Engineer: The target is a carboxypeptidase regulatory-like domain-containing protein from Planctomycetaceae.

Target sequence: MNSVRQTSLSLFARISMICGLVAFTGCGGSGDPIPMLVPVTGMVEYLGKPLAGAAVSFSPQQAAETGSQRTSLGRTDENGVFTLMYNADYEGAIIGSHIVRISKLEGTDEEPGGEMLPSKYNAQSTLTETVSADGTNDFFFQLKK

Starting minibinder: QKLSKEEKIELVIKYFRKYLPDYFKTFMESILQEIKENSDNEDEFDRNIEFLMKFFKDYLKKQ

Structure prediction before any mutation:
């Protein structure tokens, strides 16, 4: 009965979630405001082909009015398409300039999970994109060697 | 024994420390701190931790 190495995301954590909702009577208005978010989508190609299973991050270069400077995350599907998530509940990203990083780990026999893409797209990225309140935020990344 | 927010964050960092490139650690830690400070309640906190865990676990599976 001592299998406490189960993940912290076990069933009892989800039951706590339900109990938390019931217990929050009169508990409104204490959390931080969510910054204005706008939807962000895009596509990634590597060497002319859709890049599936890549991580895409948009990190704001300046904090939002709420003080948040939270990175939004997306993962490309089999067509190289991603949609950014700000958190578990909200899609999108903070308005403004972002540093973009794109990473895909590939395994080798000797170094499983090594970075497949050139460092100029991730660890040493200078890619920037501007997320606009009133424009289409659909970005196309054509990555090269 | 219910884990504190800090203990849950430490477990997430410990789990991913050896698998993620260094640049992921920096913004992952920033996201975790924001979750700790800005979640309205325990359920929102747990949901956001679960989201982050799922994102990186799926990414690390090399799909």
């Amino acid at each position: 009965m001592n299998s406490v190495r189960q993940t912290s995301l076990s069933l009892f954590a989800r039951i706590s979630m339900i109990c938390g909702l019931v217990a929050f009577t009169g508990c409104g208005g204490s959390g931080d405001p969510i910054p204005m978010l706008v939807p962000v989508t895009g596509m990634v190609e590597y060497l002319g082909k859709p890049l599936a299973g890549a991580a895409v991050s948009f990190s704001p270069q300046q904090a939002a009015e709420t003080g948040s400077q939270r990175t939004s995350l997306g993962r490309t599907d089999e067509n190289g398409v991603f949609t950014l998530m700000y958190n578990a509940d909200y899609e999108g990203a903070i308005i403004g300039s972002h540093i973009v990083r794109i990473s895909k780990l590939e395994g080798t026999d000797e170094e499983p999970g090594g970075e497949m893409l050139p460092s100029k797209y991730n660890a040493q990225s200078t890619l920037t994109e501007t997320v606009s309140a009133d424009g289409t935020n659909d970005f196309f990344f054509q990555l090269k060697k | 024994q219910k884990l504190s927010k800090e203990e849950k964050i430490e477990l997430v960092i410990k789990y991913f420390r050896k698998y993620l490139p260094d640049y992921f650690k920096t913004f992952m830690e920033s996201i975790l701190q924001e979750i700790k400070e800005n979640s309205d309640n325990e359920d929102e906190f747990d949901r956001n931790i679960e989201f982050l865990m799922k994102f990186f676990k799926d990414y690390l599976k090399k799909q």

Analyst: All structures and binding effects here are computed rather than measured, and they may be mistaken.

Engineer: The first variant makes D43N, E50K and F51L in the binder's third helix. Asp43 and Glu50 have no steady contacts, while Phe51 rests against target Met85, Asn87 and Ala88. What happens?

Analyst: The trio is predicted to destabilize the complex greatly, leaving no reliable binding mode. Leucine may underfill the ring's site, but the two charge changes could also matter.

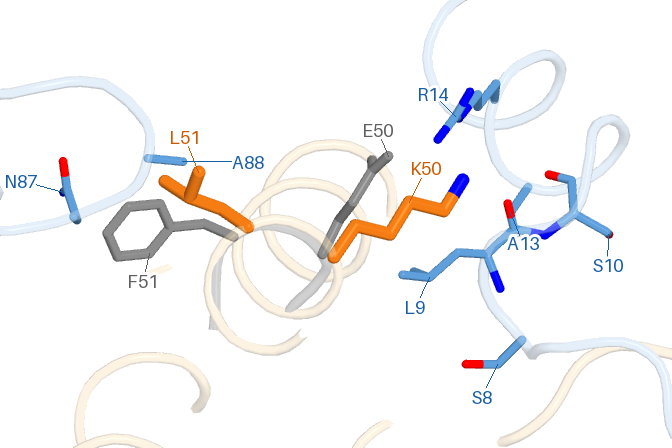
F51L and E50K, overlaid on the earlier pose near target Arg14, Asn87 and Ala88, with old side chains gray, new ones orange and target residues blue. These views use one predicted model apiece and draw its polar contacts as dashes; a bond that most other predictions lack is treated as absent in the text.

Engineer: What about R47K? Arg47, on that helix, forms a salt bridge with target Asp89.

Analyst: It is predicted to destabilize the complex. Lysine keeps the bridge and touches target Ala88, so charge alone seems insufficient. Arginine's broader, forked tip may fit better.

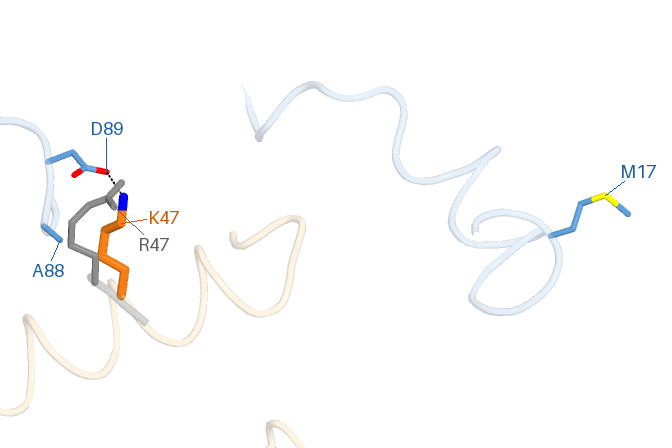
R47K beside target Ala88 and Asp89.

Engineer: And R47Q, at the same salt bridge?

Analyst: A large destabilization is predicted, and the binder's placement becomes uncertain. Neutral glutamine cannot form a salt bridge, which may explain why it fares worse than lysine.

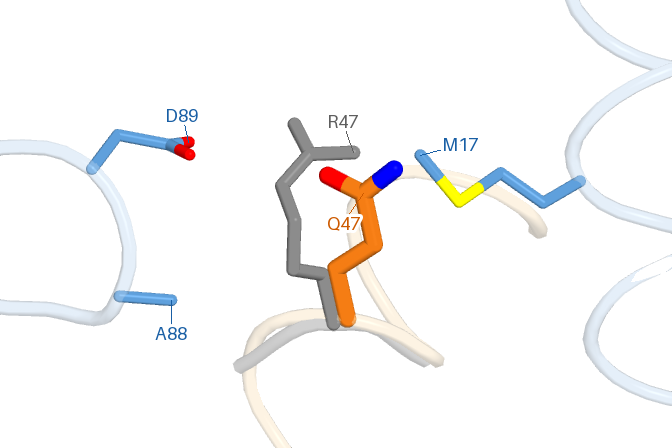
R47Q, overlaid on the earlier pose near target Ala88 and Asp89.

Engineer: Take Y23N with K57L. Tyr23, in the binder's second helix, lies against target Arg101, Asn122 and Ala123 and hydrogen-bonds to Ser103. Lys57 has no steady partner.

Analyst: Together they are predicted to destabilize the complex severely, with no dependable pose. Asparagine is probably too small to replace tyrosine, though K57L may contribute.

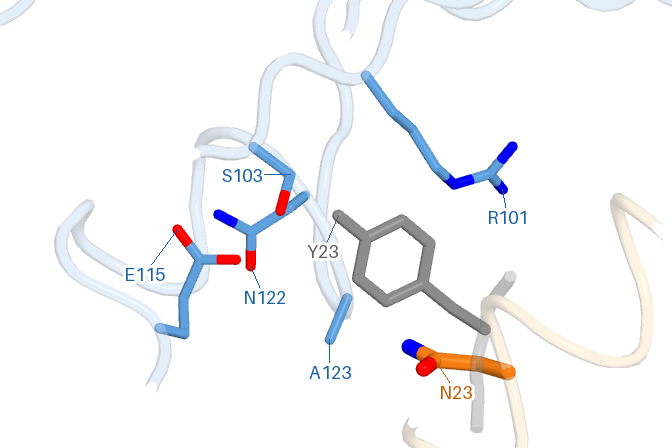
Y23N, overlaid on the earlier pose near target Arg101, Ser103, Asn122 and Ala123.

Engineer: Suppose S30E accompanies R47K. The binder's Ser30 makes no lasting contact, and Arg47 pairs with target Asp89.

Analyst: This variant is predicted to destabilize the complex. Glu30 finds no partner, and Lys47 keeps the bridge. The binder shifts, losing a salt bridge to target Arg70 and contacts with Gly31 and Asp32. R47K is unfavorable alone, so S30E need not be responsible.

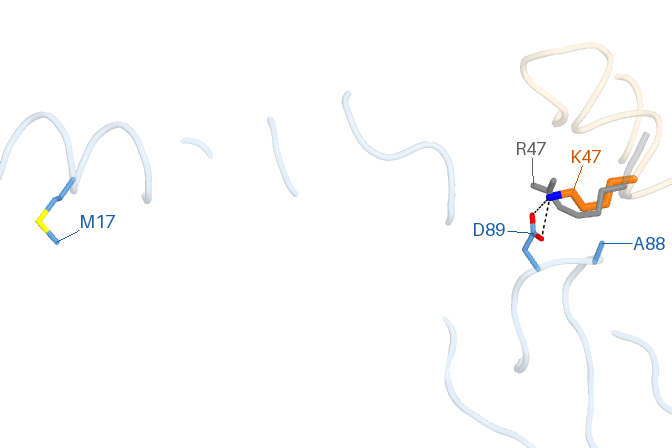
R47K near target Met17, Ala88 and Asp89.

Engineer: How about R17K and Y23H? Arg17, in the first helix, has no steady contact. Tyr23 has its packing and its bond to target Ser103.

Analyst: The prediction is a less stable complex. Lys17 stays unengaged. His23 retains the packing on target Arg101, Asn122 and Ala123 but loses the hydrogen bond, suggesting that a ring supplies only part of what tyrosine offers.

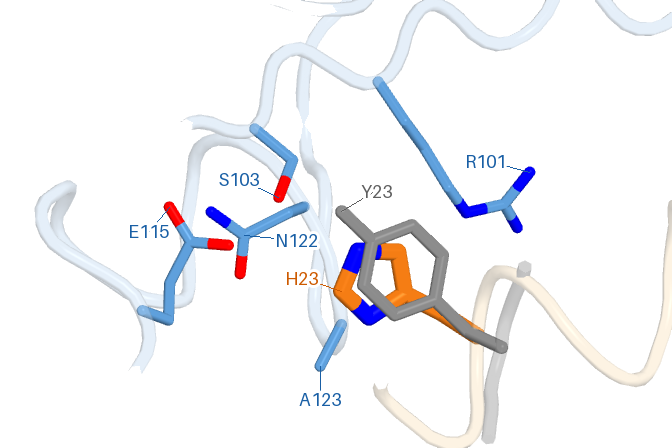
Y23H among target Arg101, Ser103, Asn122 and Ala123.

Engineer: Next come F55W, F56H and K62I. Phe55 covers target Ala55, Leu73 and Gly74. The binder's Phe56 grazes target Leu73, and its Lys62 brushes target Leu105, Glu106 and Gly113.

Analyst: These are predicted to destabilize the complex sharply, and no convincing pose emerges. Tryptophan may be too bulky, or histidine may disturb the binder's core. The effects cannot be separated.

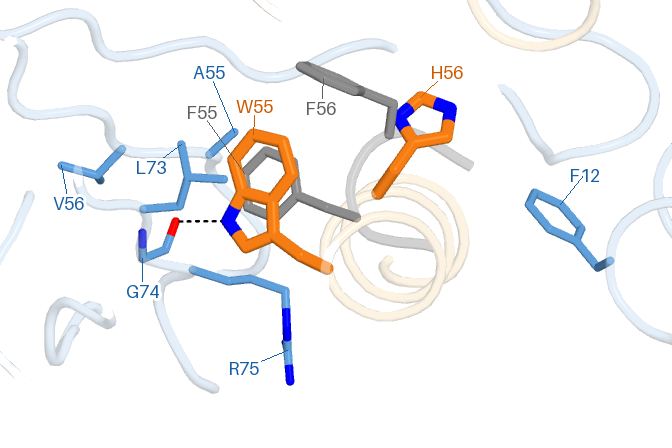
F55W and F56H near target Ala55, Leu73 and Gly74.

Engineer: What of F24N with E50Y? The binder's Phe24 sits on target Ala55 and Ser103, while Glu50 has no steady partner.

Analyst: Heavy destabilization is predicted, again without a trustworthy pose. A small polar residue plausibly leaves this strand surface uncovered, although E50Y could share the blame.

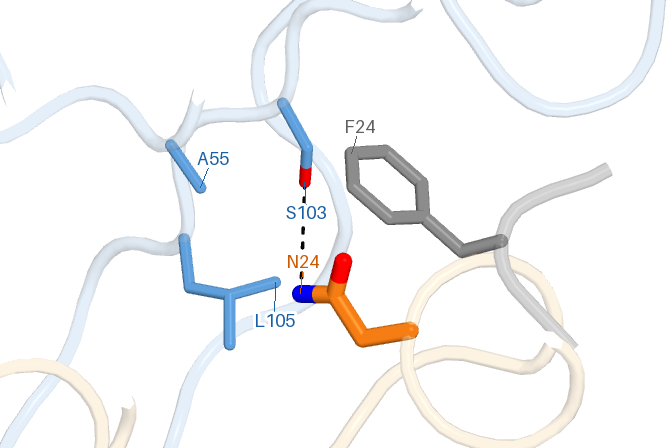
F24N near target Ala55, Ser103 and Leu105.

Engineer: Consider Y23F and Y59Q. Both tyrosines hydrogen-bond to target Ser103. Tyr59, in the third helix, also packs on target Ala54, Ala55 and Ser103 through Leu105, bonding to the backbone there.

Analyst: The pair is predicted to destabilize the complex, and the binder moves. Phe23 keeps only target Asn122 and Ala123, and Gln59 only target Leu105. Losing both hydroxyls and one ring likely costs more than the shifted pose recovers.

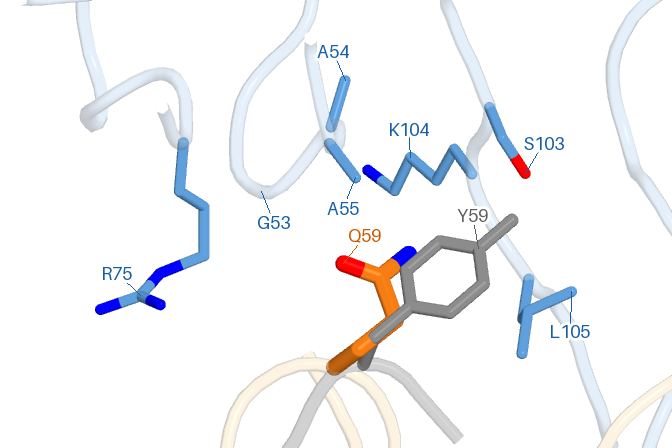
Y59Q near target Ala55, Ser103, Lys104 and Leu105.

Engineer: And E44S with K62G? Glu44, in the third helix, sits close to target Asp89, another acid. Lys62, in the tail, lightly touches the target's Leu105 region.

Analyst: They are predicted to stabilize the complex, and both carry forward. Ser44 hydrogen-bonds to target Asp32, and Gly62 grazes target Arg75. The pose shifts, giving the binder's Gln63 a backbone bond to Arg75 but costing its Glu34 the salt bridge to target Arg70. Relieved repulsion is a likely reason, though neither mutation appears alone.

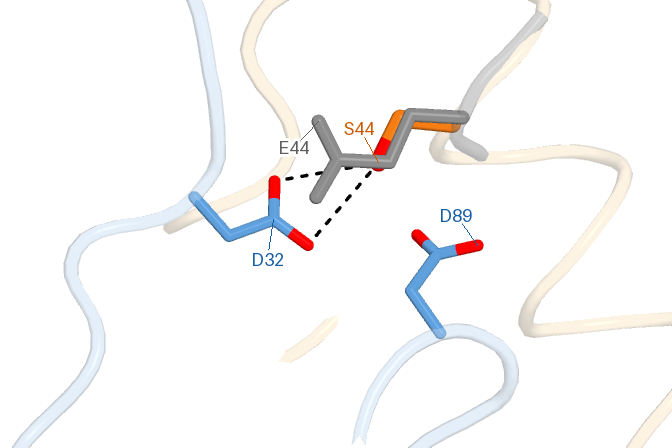
E44S near target Asp32 and Asp89.

Engineer: On this new background, what does L52I do? The binder's Leu52 only skims target Leu73.

Analyst: Against the best design so far, it is predicted to destabilize the complex. Isoleucine skims the same residue, and contacts are even gained elsewhere, so the interface doesn't explain this result.

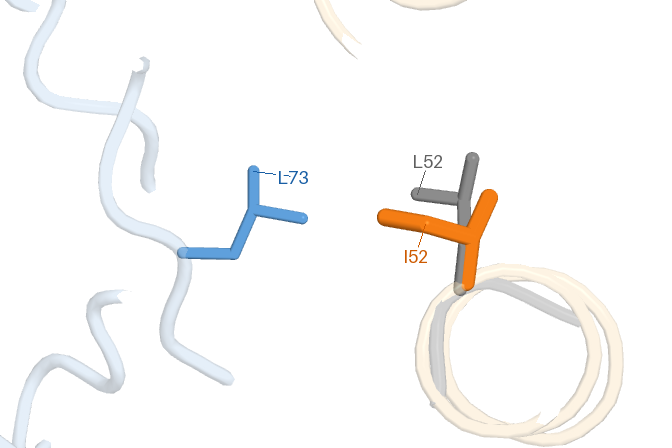
L52I beside target Leu73, with the old binder overlaid on the new pose.

Engineer: Then D40T? Asp40, in the loop before the third helix, touches target Gly31. Its backbone bonds to target Asp32, with the two acids close together.

Analyst: Threonine is predicted to stabilize the complex, and it stays. It keeps the backbone bond while adding packing and another hydrogen bond to Asp32. A neutral hydroxyl probably turns a repelling neighbor into a partner.

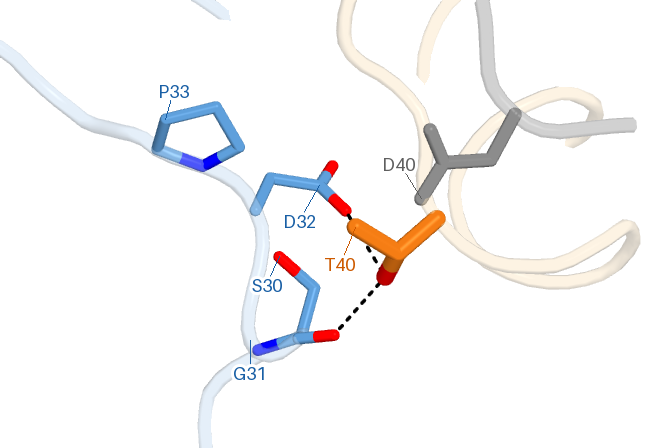
D40T beside target Ser30, Gly31, Asp32 and Pro33.

Engineer: What about I31V? Ile31, in the second helix, now contacts target Arg70, Thr71 and Leu73.

Analyst: That is predicted to destabilize the complex. The pose shifts, and valine hardly reaches even Arg70. Isoleucine's extra carbon seems necessary to span the gap.

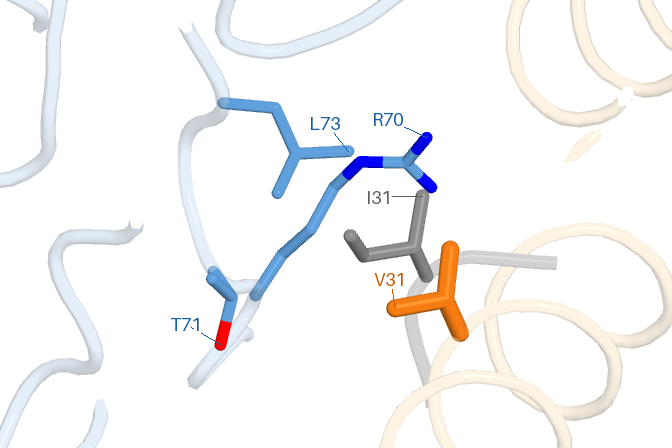
I31V near target Arg70, Thr71 and Leu73.

Engineer: Now S44R, N48S and Y59F. Ser44 bonds to target Asp32, and Asn48 to the backbone of target Ala88. Tyr59 packs on target Ala55, Ser103 and Leu105 and bonds to Ser103.

Analyst: The predicted destabilization is large. In a shifted pose, Arg44 bonds to target Ser30 and leans on Asp32, Ser48 merely grazes target Arg70, and Phe59 keeps its packing. All three original hydrogen bonds vanish, which may explain the drop without singling out one mutation.

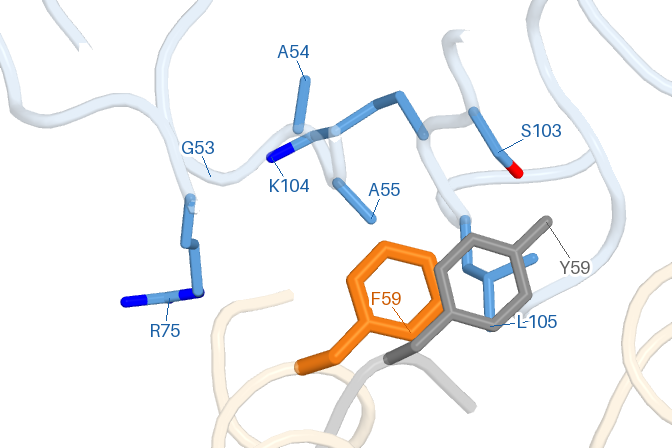
Y59F near target Ala55, Ser103 and Leu105.

Engineer: How do F27L, S30E and E34N fare in the second helix? Phe27 lies on target Ser57 and Thr71, and Ser30 brushes target Gln69. Glu34 packs on target Arg70 and bonds to its backbone.

Analyst: The set is predicted to stabilize the complex, so all three join the best design so far. Leu27 keeps Thr71, Glu30 has no steady partner, and Asn34 packs on and hydrogen-bonds to Arg70. Some packing is lost, so the contacts don't readily explain the gain.

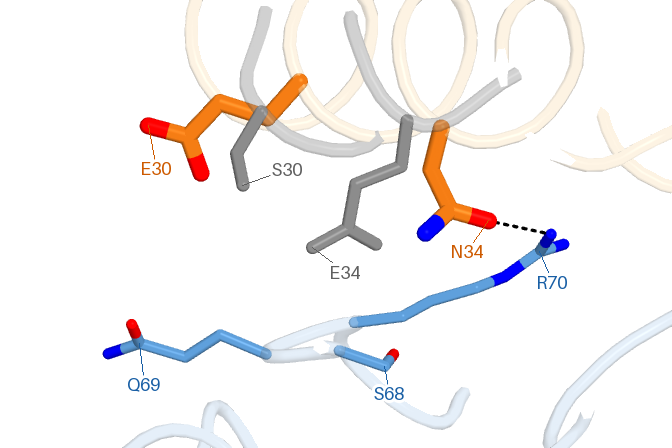
E34N and S30E near target Ser68, Gln69 and Arg70.

Engineer: And K14V? Lys14, in the first helix, has no steady target contact.

Analyst: Stability is predicted to be essentially unchanged, and the mutation is not kept. Valine finds no partner either, although the binder's Asn41 loses its bond to the backbone of target Ser30.

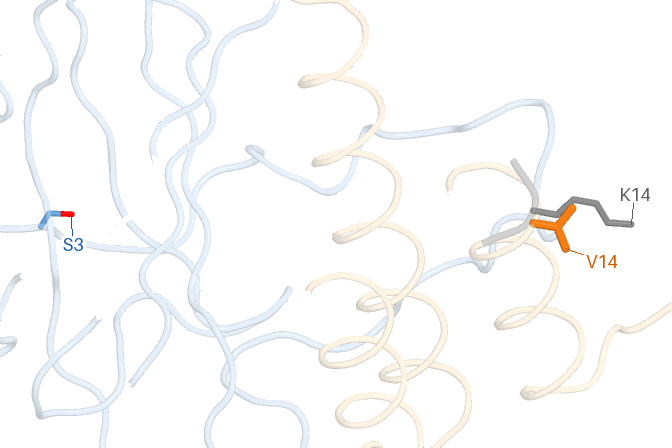
K14V near target Ser3.

Engineer: Which design is best overall?

Analyst: The one carrying F27L, S30E, E34N, D40T, E44S and K62G. It is predicted to form a far more stable complex than the start, with a confidently modelled interface.

Final sequence: QKLSKEEKIELVIKYFRKYLPDYFKTLMEEILQNIKENSTNEDSFDRNIEFLMKFFKDYLKGQ

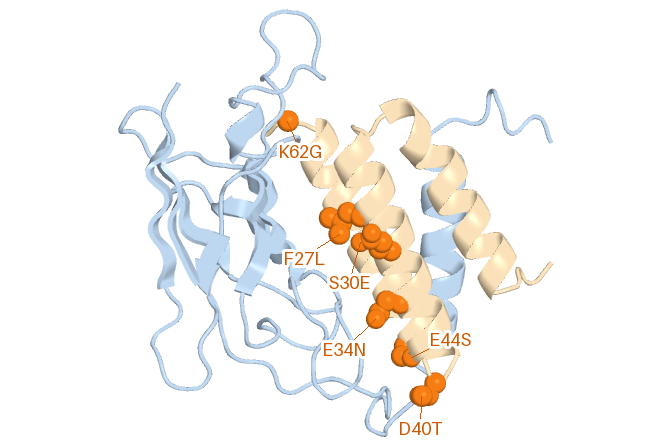
The whole final complex, with the target pale blue, the binder pale orange and the changed side chains as orange spheres.

Engineer: What does this target want from a binder?

Analyst: The predictions favor arginine at binder position 47, facing target Asp89, and isoleucine at 31, reaching target Leu73. Near the target's acidic Asp32 and Asp89, they favor small neutral hydrogen-bonders, namely Thr40 and Ser44.

Evidence from combined mutations supports keeping the binder's Tyr23 and Tyr59 bonded to target Ser103, its Phe24, Phe51 and Phe55 for packing, and its Asn48 against the backbone of target Ala88. Leu27 and Asn34 suit target Thr71 and Arg70 as part of a set. The final model also packs against the target's helix from Leu11 to Cys19, though no variant isolates those contacts.

The predictions disfavor acids beside the target's aspartates, smaller or more polar replacements for those anchoring rings, and even the conservative swaps R47K, I31V and L52I.